# An antibody Fv against a Heliorestis nucleotidyltransferase domain

A tyrosine marks this site. It sits on a helix beside a methionine and a leucine, in a nonpolar patch bordered by an acidic loop and a strand. The target is a nucleotidyltransferase domain-containing protein from Heliorestis convoluta, possibly just one domain of it. Nothing here has been made or assayed, so all structures and binding effects are predictions.

Target: MLPYEKDINKIRSQLIEKFNPIDIILFGSCAKKRVRRGSDIDLCIIISTKNKRETTMEMYLAIESDIDIDFVLFTPDEWLTYKEDLTTFAGLIHRTGVSILDRYSEI

Starting Fv: VH: QVQLQQPGAELVKPGASVKLSCKASGYISTSDLFHWVKQRPGRGLEWIGRIRFKSGFTKYNEKFKSKATLTVDKPSSTAYMQLSSLTSEDSAVYYCARFPTRGGKQSQYWGQGTTLTVSS VL: QAVVTQESALTTSPGETVTLTCRSSTGAVKDKYFANWVQEKPDHLFTGLIGGTSNRIPGVPARFSGSLIGDKAALTITGAQTEDEAIYFCALMYKQRKVFGGGTKLTVL

This is the structural model for those sequences.
Amino acid sequence: MLPYEKDINKIRSQLIEKFNPIDIILFGSCAKKRVRRGSDIDLCIIISTKNKRETTMEMYLAIESDIDIDFVLFTPDEWLTYKEDLTTFAGLIHRTGVSILDRYSEI
Amino acid sequence: QVQLQQPGAELVKPGASVKLSCKASGYISTSDLFHWVKQRPGRGLEWIGRIRFKSGFTKYNEKFKSKATLTVDKPSSTAYMQLSSLTSEDSAVYYCARFPTRGGKQSQYWGQGTTLTVSS
Amino acid sequence: QAVVTQESALTTSPGETVTLTCRSSTGAVKDKYFANWVQEKPDHLFTGLIGGTSNRIPGVPARFSGSLIGDKAALTITGAQTEDEAIYFCALMYKQRKVFGGGTKLTVL
Repeated sequence: MLPYEKDINKIRSQLIEKFNPIDIILFGSCAKKRVRRGSDIDLCIIISTKNKRETTMEMYLAIESDIDIDFVLFTPDEWLTYKEDLTTFAGLIHRTGVSILDRYSEI
Repeated sequence: QVQLQQPGAELVKPGASVKLSCKASGYISTSDLFHWVKQRPGRGLEWIGRIRFKSGFTKYNEKFKSKATLTVDKPSSTAYMQLSSLTSEDSAVYYCARFPTRGGKQSQYWGQGTTLTVSS
Repeated sequence: QAVVTQESALTTSPGETVTLTCRSSTGAVKDKYFANWVQEKPDHLFTGLIGGTSNRIPGVPARFSGSLIGDKAALTITGAQTEDEAIYFCALMYKQRKVFGGGTKLTVL
């Protein structure tokens, strides 16, 4: 059973519908399957935007979830620049996270 | 310019329930959040919870989760807060405040408040 | 949970610049806390001033501005006027839950 499976898929659907991101990457405790009571859902969003700060704030206001979410945004250029650099947060997310753009499920 | 209309006062008995209204004028967008706030003299402002008007999705202050229930009536453009099992601690002024958003920016508009008196 | 702290009172004079601050017990105030500022005048008149740290609400005079200064959210009144005498509340949002500060009473002499 995937942690927060229903909640994550509802969040995913809202993100796709409202923001049309290039990718959604689940990371942190949910991606490691080490969820504790009160754990947040950590999402890295790859998205074309001229203002990451404003887009991040819009996501916090718009996305409905019973489980608290932490968003981290990168533009495509930032992601391509840093995802292979293991000293960066992008590098950590790239190594430890899982893309859920298609869906968050087990076989 | 009044955008939110609340009744001025409500008088209720201990143990009863009351349903406070907040009627919005004008357009209500899909992003509109309606917040409820309690004010008692000398105790500042307490956030009770909020509801997204179009979806009905709610968030509550844990302190009020068993006390308050937020709902909306879309045809009348009215948000409601029901307070249950009233005690003298519930005597306060209750505000609704509307927080429309656009592009990560958030506005706010306040009602004039309803004075609730819980008295035997 | 989190506590939001404001100055209890400040005094200024017409034409002066005054800054009110809003501190979070959780550390530095971040943009995702959506610092909001509201003015309370007599007869329970609440008027929103600033939303989302720095967004001035339509109709609010340009002398009001919001920002982050150091670890705090701030409301700055540039060229205070006598009608600015009021109580000013800030609110911060933590995981879609709002917490109000205690309010600052601003006196304009």

Numbering is sequential along each chain, without an antibody scheme. Antibody residues are called heavy or light. Each variant is built on and compared with the current lead, initially the starting Fv.

## The target's helix and acidic loop

With heavy G103->K, heavy G104->N and light Q96->L, computed binding goes down sharply. The CDR-H3 glycines only graze the target helix, and their replacements find no stable contact. Light L96 rests against target Y60 but cannot make the glutamine's hydrogen bonds to the backbone of target Y60 and I63. Heavy T101 also leaves target L61.

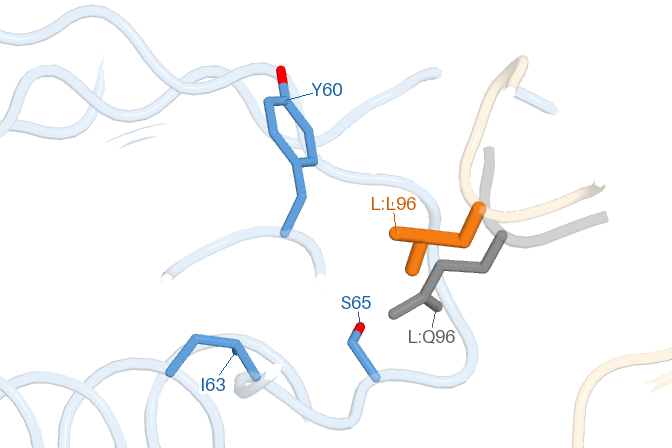
Light Q96->L near target Y60, I63 and S65, with the old side chain gray, the new one orange and target residues blue. Throughout, dashed lines are the polar contacts of just the one model drawn; the description keeps to bonds found in a majority of the models.

Heavy R52->I with heavy S55->V is predicted to impair binding. In CDR-H2, the arginine forms a salt bridge with target E64 and hydrogen-bonds to the target L61 backbone, while the serine hydrogen-bonds to E64. Neither nonpolar replacement holds a contact, and the pose shifts. Heavy R50 picks up E64, apparently without making up the loss.

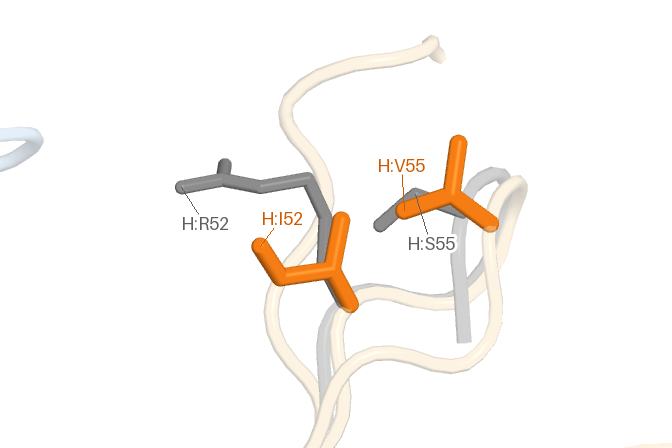
Heavy R52->I and S55->V, with the old binder laid onto the new pose.

The pairing of heavy F57->L and light Q96->F is predicted to be harmless, though no gain. The leucine keeps target E64 but loses S65. Light F96 trades backbone hydrogen bonds for packing against target Y60, L61, I63 and E64, which may offset the losses.

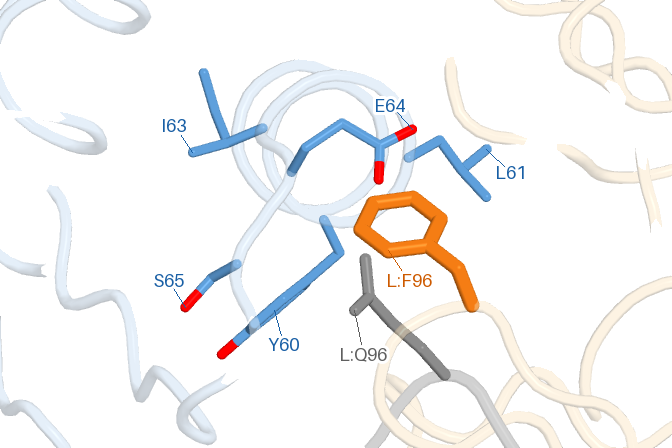
Light Q96->F among target Y60, L61, I63 and E64.

Predicted binding is much weaker for heavy F57->L, K59->Q and G104->D. In the current lead, heavy F57 and K59 hold the target loop around S65. The variant cannot be placed reliably, so contacts offer no explanation, although a more negative binder plausibly suits this acidic site poorly.

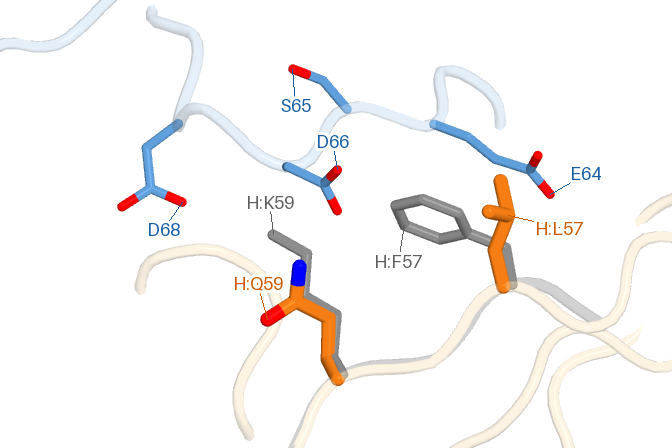
Heavy F57->L and K59->Q, laid onto the earlier pose near target E64, S65, D66 and D68.

Heavy F57->L with heavy G104->L is predicted to be very harmful. Heavy L57 again keeps only target E64, heavy L104 has no lasting partner, and heavy S55 loses its hydrogen bond. Every replacement of heavy G104 so far accompanies a large loss, suggesting that CDR-H3 needs glycine's small size or backbone freedom there.

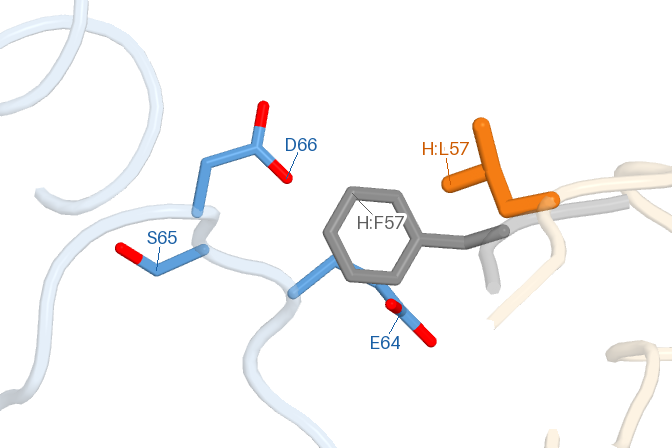
Heavy F57->L beside target E64, S65 and D66.

Heavy R52->K and heavy G103->R leave computed binding about level. Lysine preserves the salt bridge to target E64 and hydrogen-bonds to the backbone of target L61 and A62, so a long, positive side chain seems sufficient. Heavy R103, like the glycine, only brushes target E54 and E58.

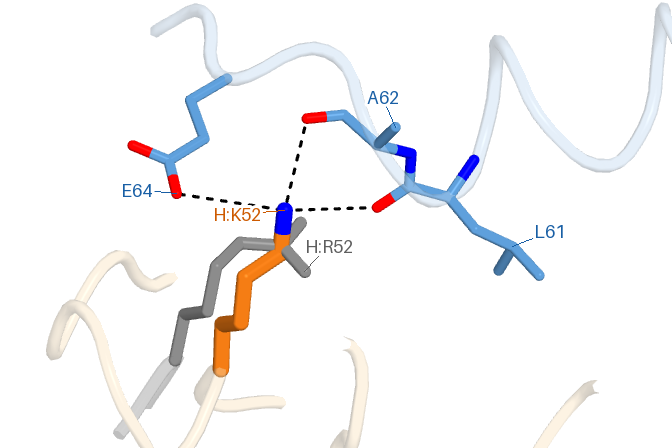
Heavy R52->K with target L61, A62 and E64.

Combining heavy R52->H with light F34->W is predicted to impair binding severely. No dependable pose emerges to explain why. Histidine is shorter than arginine and mostly neutral, while tryptophan may be too bulky where the CDR-L1 phenylalanine fits against target M57, Y60 and L61.

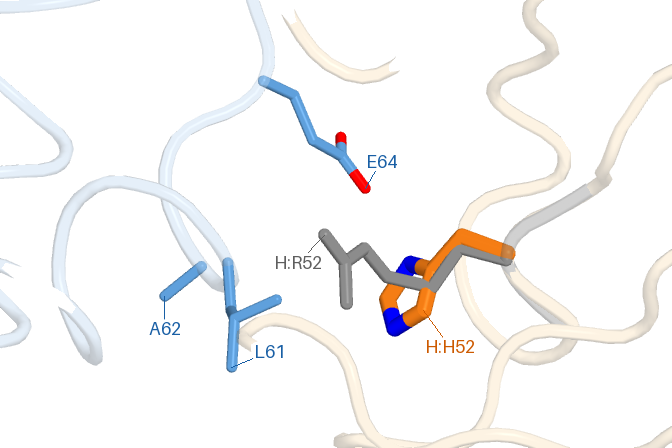
Heavy R52->H, laid onto the earlier pose near target L61, A62 and E64.

## The edges of the interface

Heavy Q106->E with light Y33->M makes computed binding go up, and this variant becomes the current lead. Heavy 106 moves from skimming target L61 to lying against M57, while light 33 has no stable contact before or after. Heavy L33 gains target L61 and heavy R52 gains A62, though light D31 and F34 lose some packing. The benefit may be indirect.

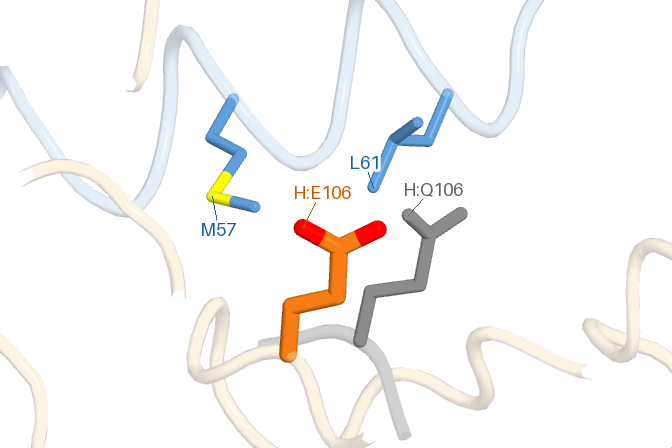
Heavy Q106->E beside target M57 and L61.

Predicted binding is essentially unchanged by heavy F99->Y, heavy E106->Q and light K98->L, which are not kept. Heavy 99 and light 98 stay off the target, and the restored glutamine gives up target M57. The glutamate therefore seems dispensable, unless the other changes compensate.

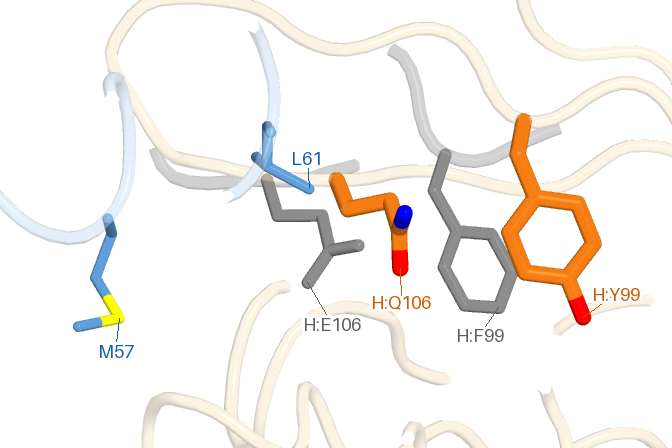
Heavy E106->Q and F99->Y, with target M57 and L61.

Together, heavy F99->A, light K30->A and light R97->H are predicted to be helpful, and all three enter the current lead. Neither alanine position holds the target, and the histidine forfeits the arginine's salt bridge to target D68. Meanwhile light D31 regains target M57, light F34 regains L61, and light Q96 hydrogen-bonds to the S65 backbone. Smaller side chains may let the loops settle better, but no single change can be credited.

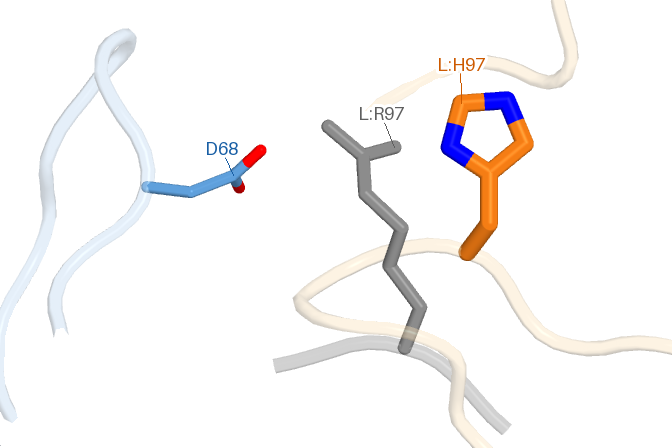
Light R97->H near target D68.

## The phenylalanines of CDR-H2 and CDR-L1

Computed binding goes down steeply with heavy F57->E, light K32->R and light F34->L. The glutamate puts a negative charge beside target E64, and the leucine keeps target M57 and L61 but loses Y60. Light R32 retains the lysine's contact with Y60 and salt bridge to target D70, making it the least likely cause.

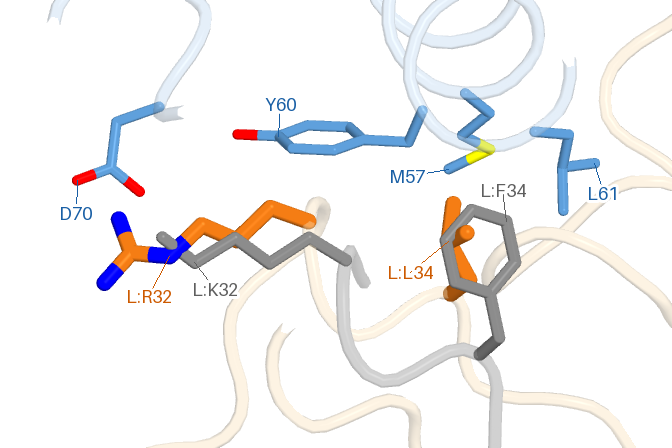
Light K32->R and F34->L with target M57, Y60, L61 and D70.

For heavy F57->Y with light F34->L, predicted binding is far weaker. The tyrosine keeps the phenylalanine's packing and adds hydrogen bonds to target S65 and D66. Light L34 again misses target Y60, and light Q96 loses hydrogen bonds to S65 and D68. The recurring loss suggests that the phenylalanine ring against Y60 matters more than extra bonds to the loop.

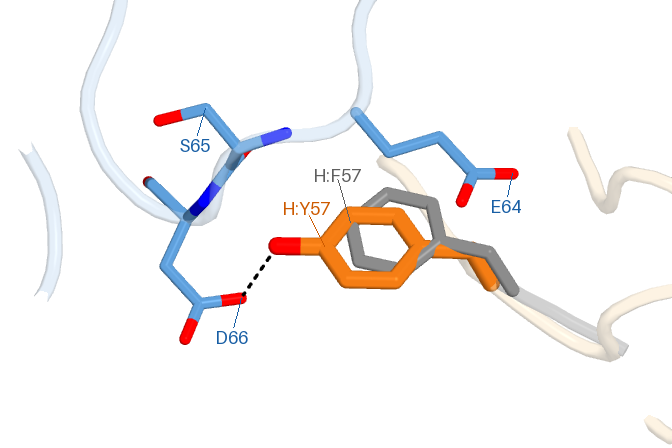
Heavy F57->Y beside target E64, S65 and D66.

Heavy F57->M plus light T53->A is predicted to be harmful. Light 53 is off the target either way. Methionine reaches target E64 but not S65, heavy S55 loses its hydrogen bond to E64, and light K95 loses its salt bridge to target D40. A flat ring probably supports the loop better than a flexible chain.

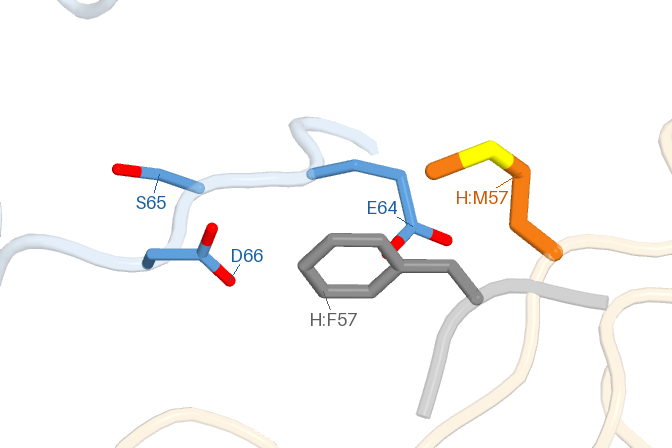
Heavy F57->M near target E64, S65 and D66.

## CDR-H3 along the helix

Heavy G103->N, heavy G104->L and light S54->T are predicted to impair binding greatly. Heavy N103 loses the glycine's faint contacts, and light 54 still just grazes target R53. This time heavy L104 does nestle against target E54, M57 and E58, yet light D31 loses M57 and light Q96 loses D68. Bulk at heavy 104 may disturb the fit even when it finds partners.

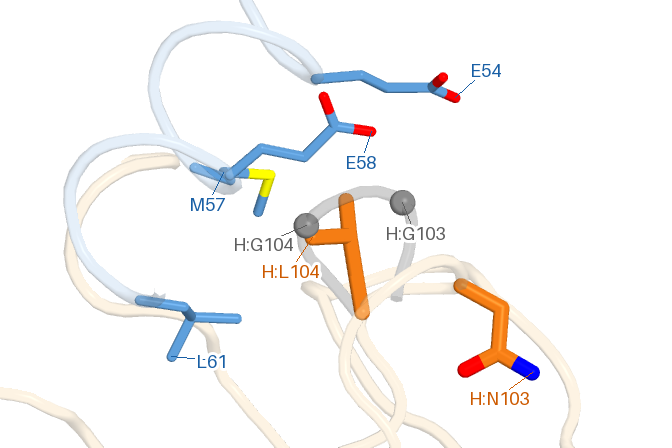
Heavy G103->N and G104->L with target E54, M57, E58 and L61.

With heavy F57->I and heavy E106->R, computed binding goes down a long way. The glutamate only skims target L61 in the current lead, whereas arginine forms a salt bridge with target E58 and hydrogen-bonds to the E54 backbone. Isoleucine, however, loses target S65, and heavy S55 lets go of E64, as with leucine and methionine at heavy 57. The new charge pair does not rescue the variant.

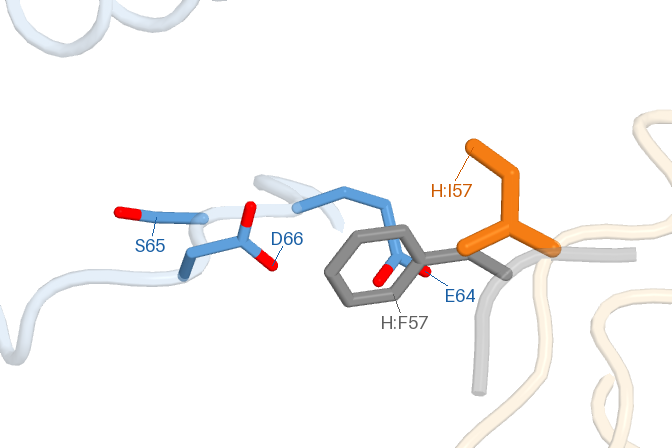
Heavy F57->I near target E64, S65 and D66.

Heavy T101->V with light K98->L is predicted to improve binding, and both are kept. Threonine touches target L61, while valine, with a methyl in place of the hydroxyl, sits against E58, L61 and A62. The pose shifts, bringing heavy L33 onto L61 as light F34 leaves it. Light 98 stays off the target, so better nonpolar packing by valine is the likelier explanation, though it is not isolated.

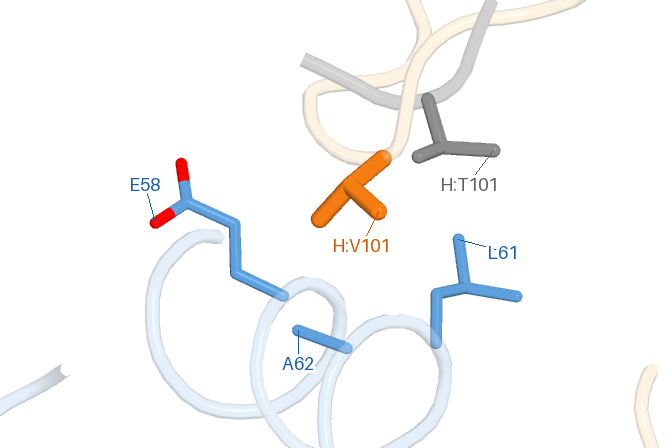
Heavy T101->V against target E58, L61 and A62.

## The whole interface

That variant is the best overall, with a confidently modelled interface and far stronger predicted binding than the starting Fv. It carries heavy F99->A, T101->V and Q106->E, and light K30->A, Y33->M, R97->H and K98->L.

Final Fv: VH: QVQLQQPGAELVKPGASVKLSCKASGYISTSDLFHWVKQRPGRGLEWIGRIRFKSGFTKYNEKFKSKATLTVDKPSSTAYMQLSSLTSEDSAVYYCARAPVRGGKESQYWGQGTTLTVSS VL: QAVVTQESALTTSPGETVTLTCRSSTGAVADKMFANWVQEKPDHLFTGLIGGTSNRIPGVPARFSGSLIGDKAALTITGAQTEDEAIYFCALMYKQHLVFGGGTKLTVL

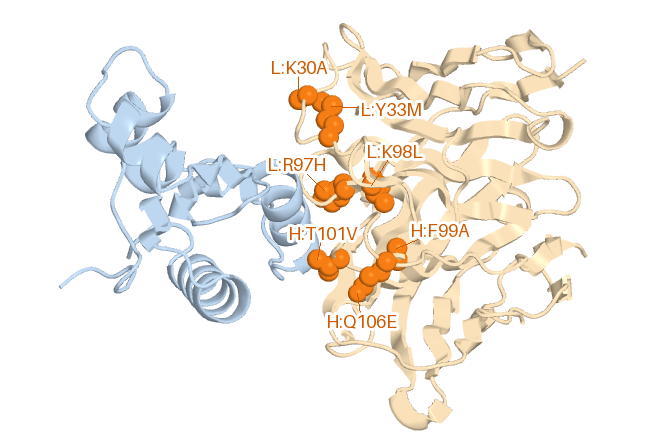
The final complex, with the target pale blue, the binder pale orange and changed side chains as orange spheres.

The predictions favor nonpolar cover for the target helix: phenylalanine at light 34 against M57 and Y60, light M93 against Y60 and L61, and heavy L33 and V101 on L61. At the target loop, they favor arginine or lysine at heavy 52 and a hydrogen-bond donor at heavy 55 for E64, with phenylalanine at heavy 57 spanning E64 and S65.

Positive side chains meet the remaining acids in the final model: heavy K59 pairs with target D68, heavy R102 with E58, heavy K105 with E54, light K32 with D70 and light K95 with D40. Still, an added salt bridge or hydrogen bond does not guarantee a predicted gain.

Since changes always come in groups, the cautions are inferences. The predictions argue against replacing heavy G104 or light F34, stripping the polar partners from target E64, or placing an acid beside it. They also disfavor aliphatic residues at heavy 57, tolerated only as leucine alongside light Q96->F.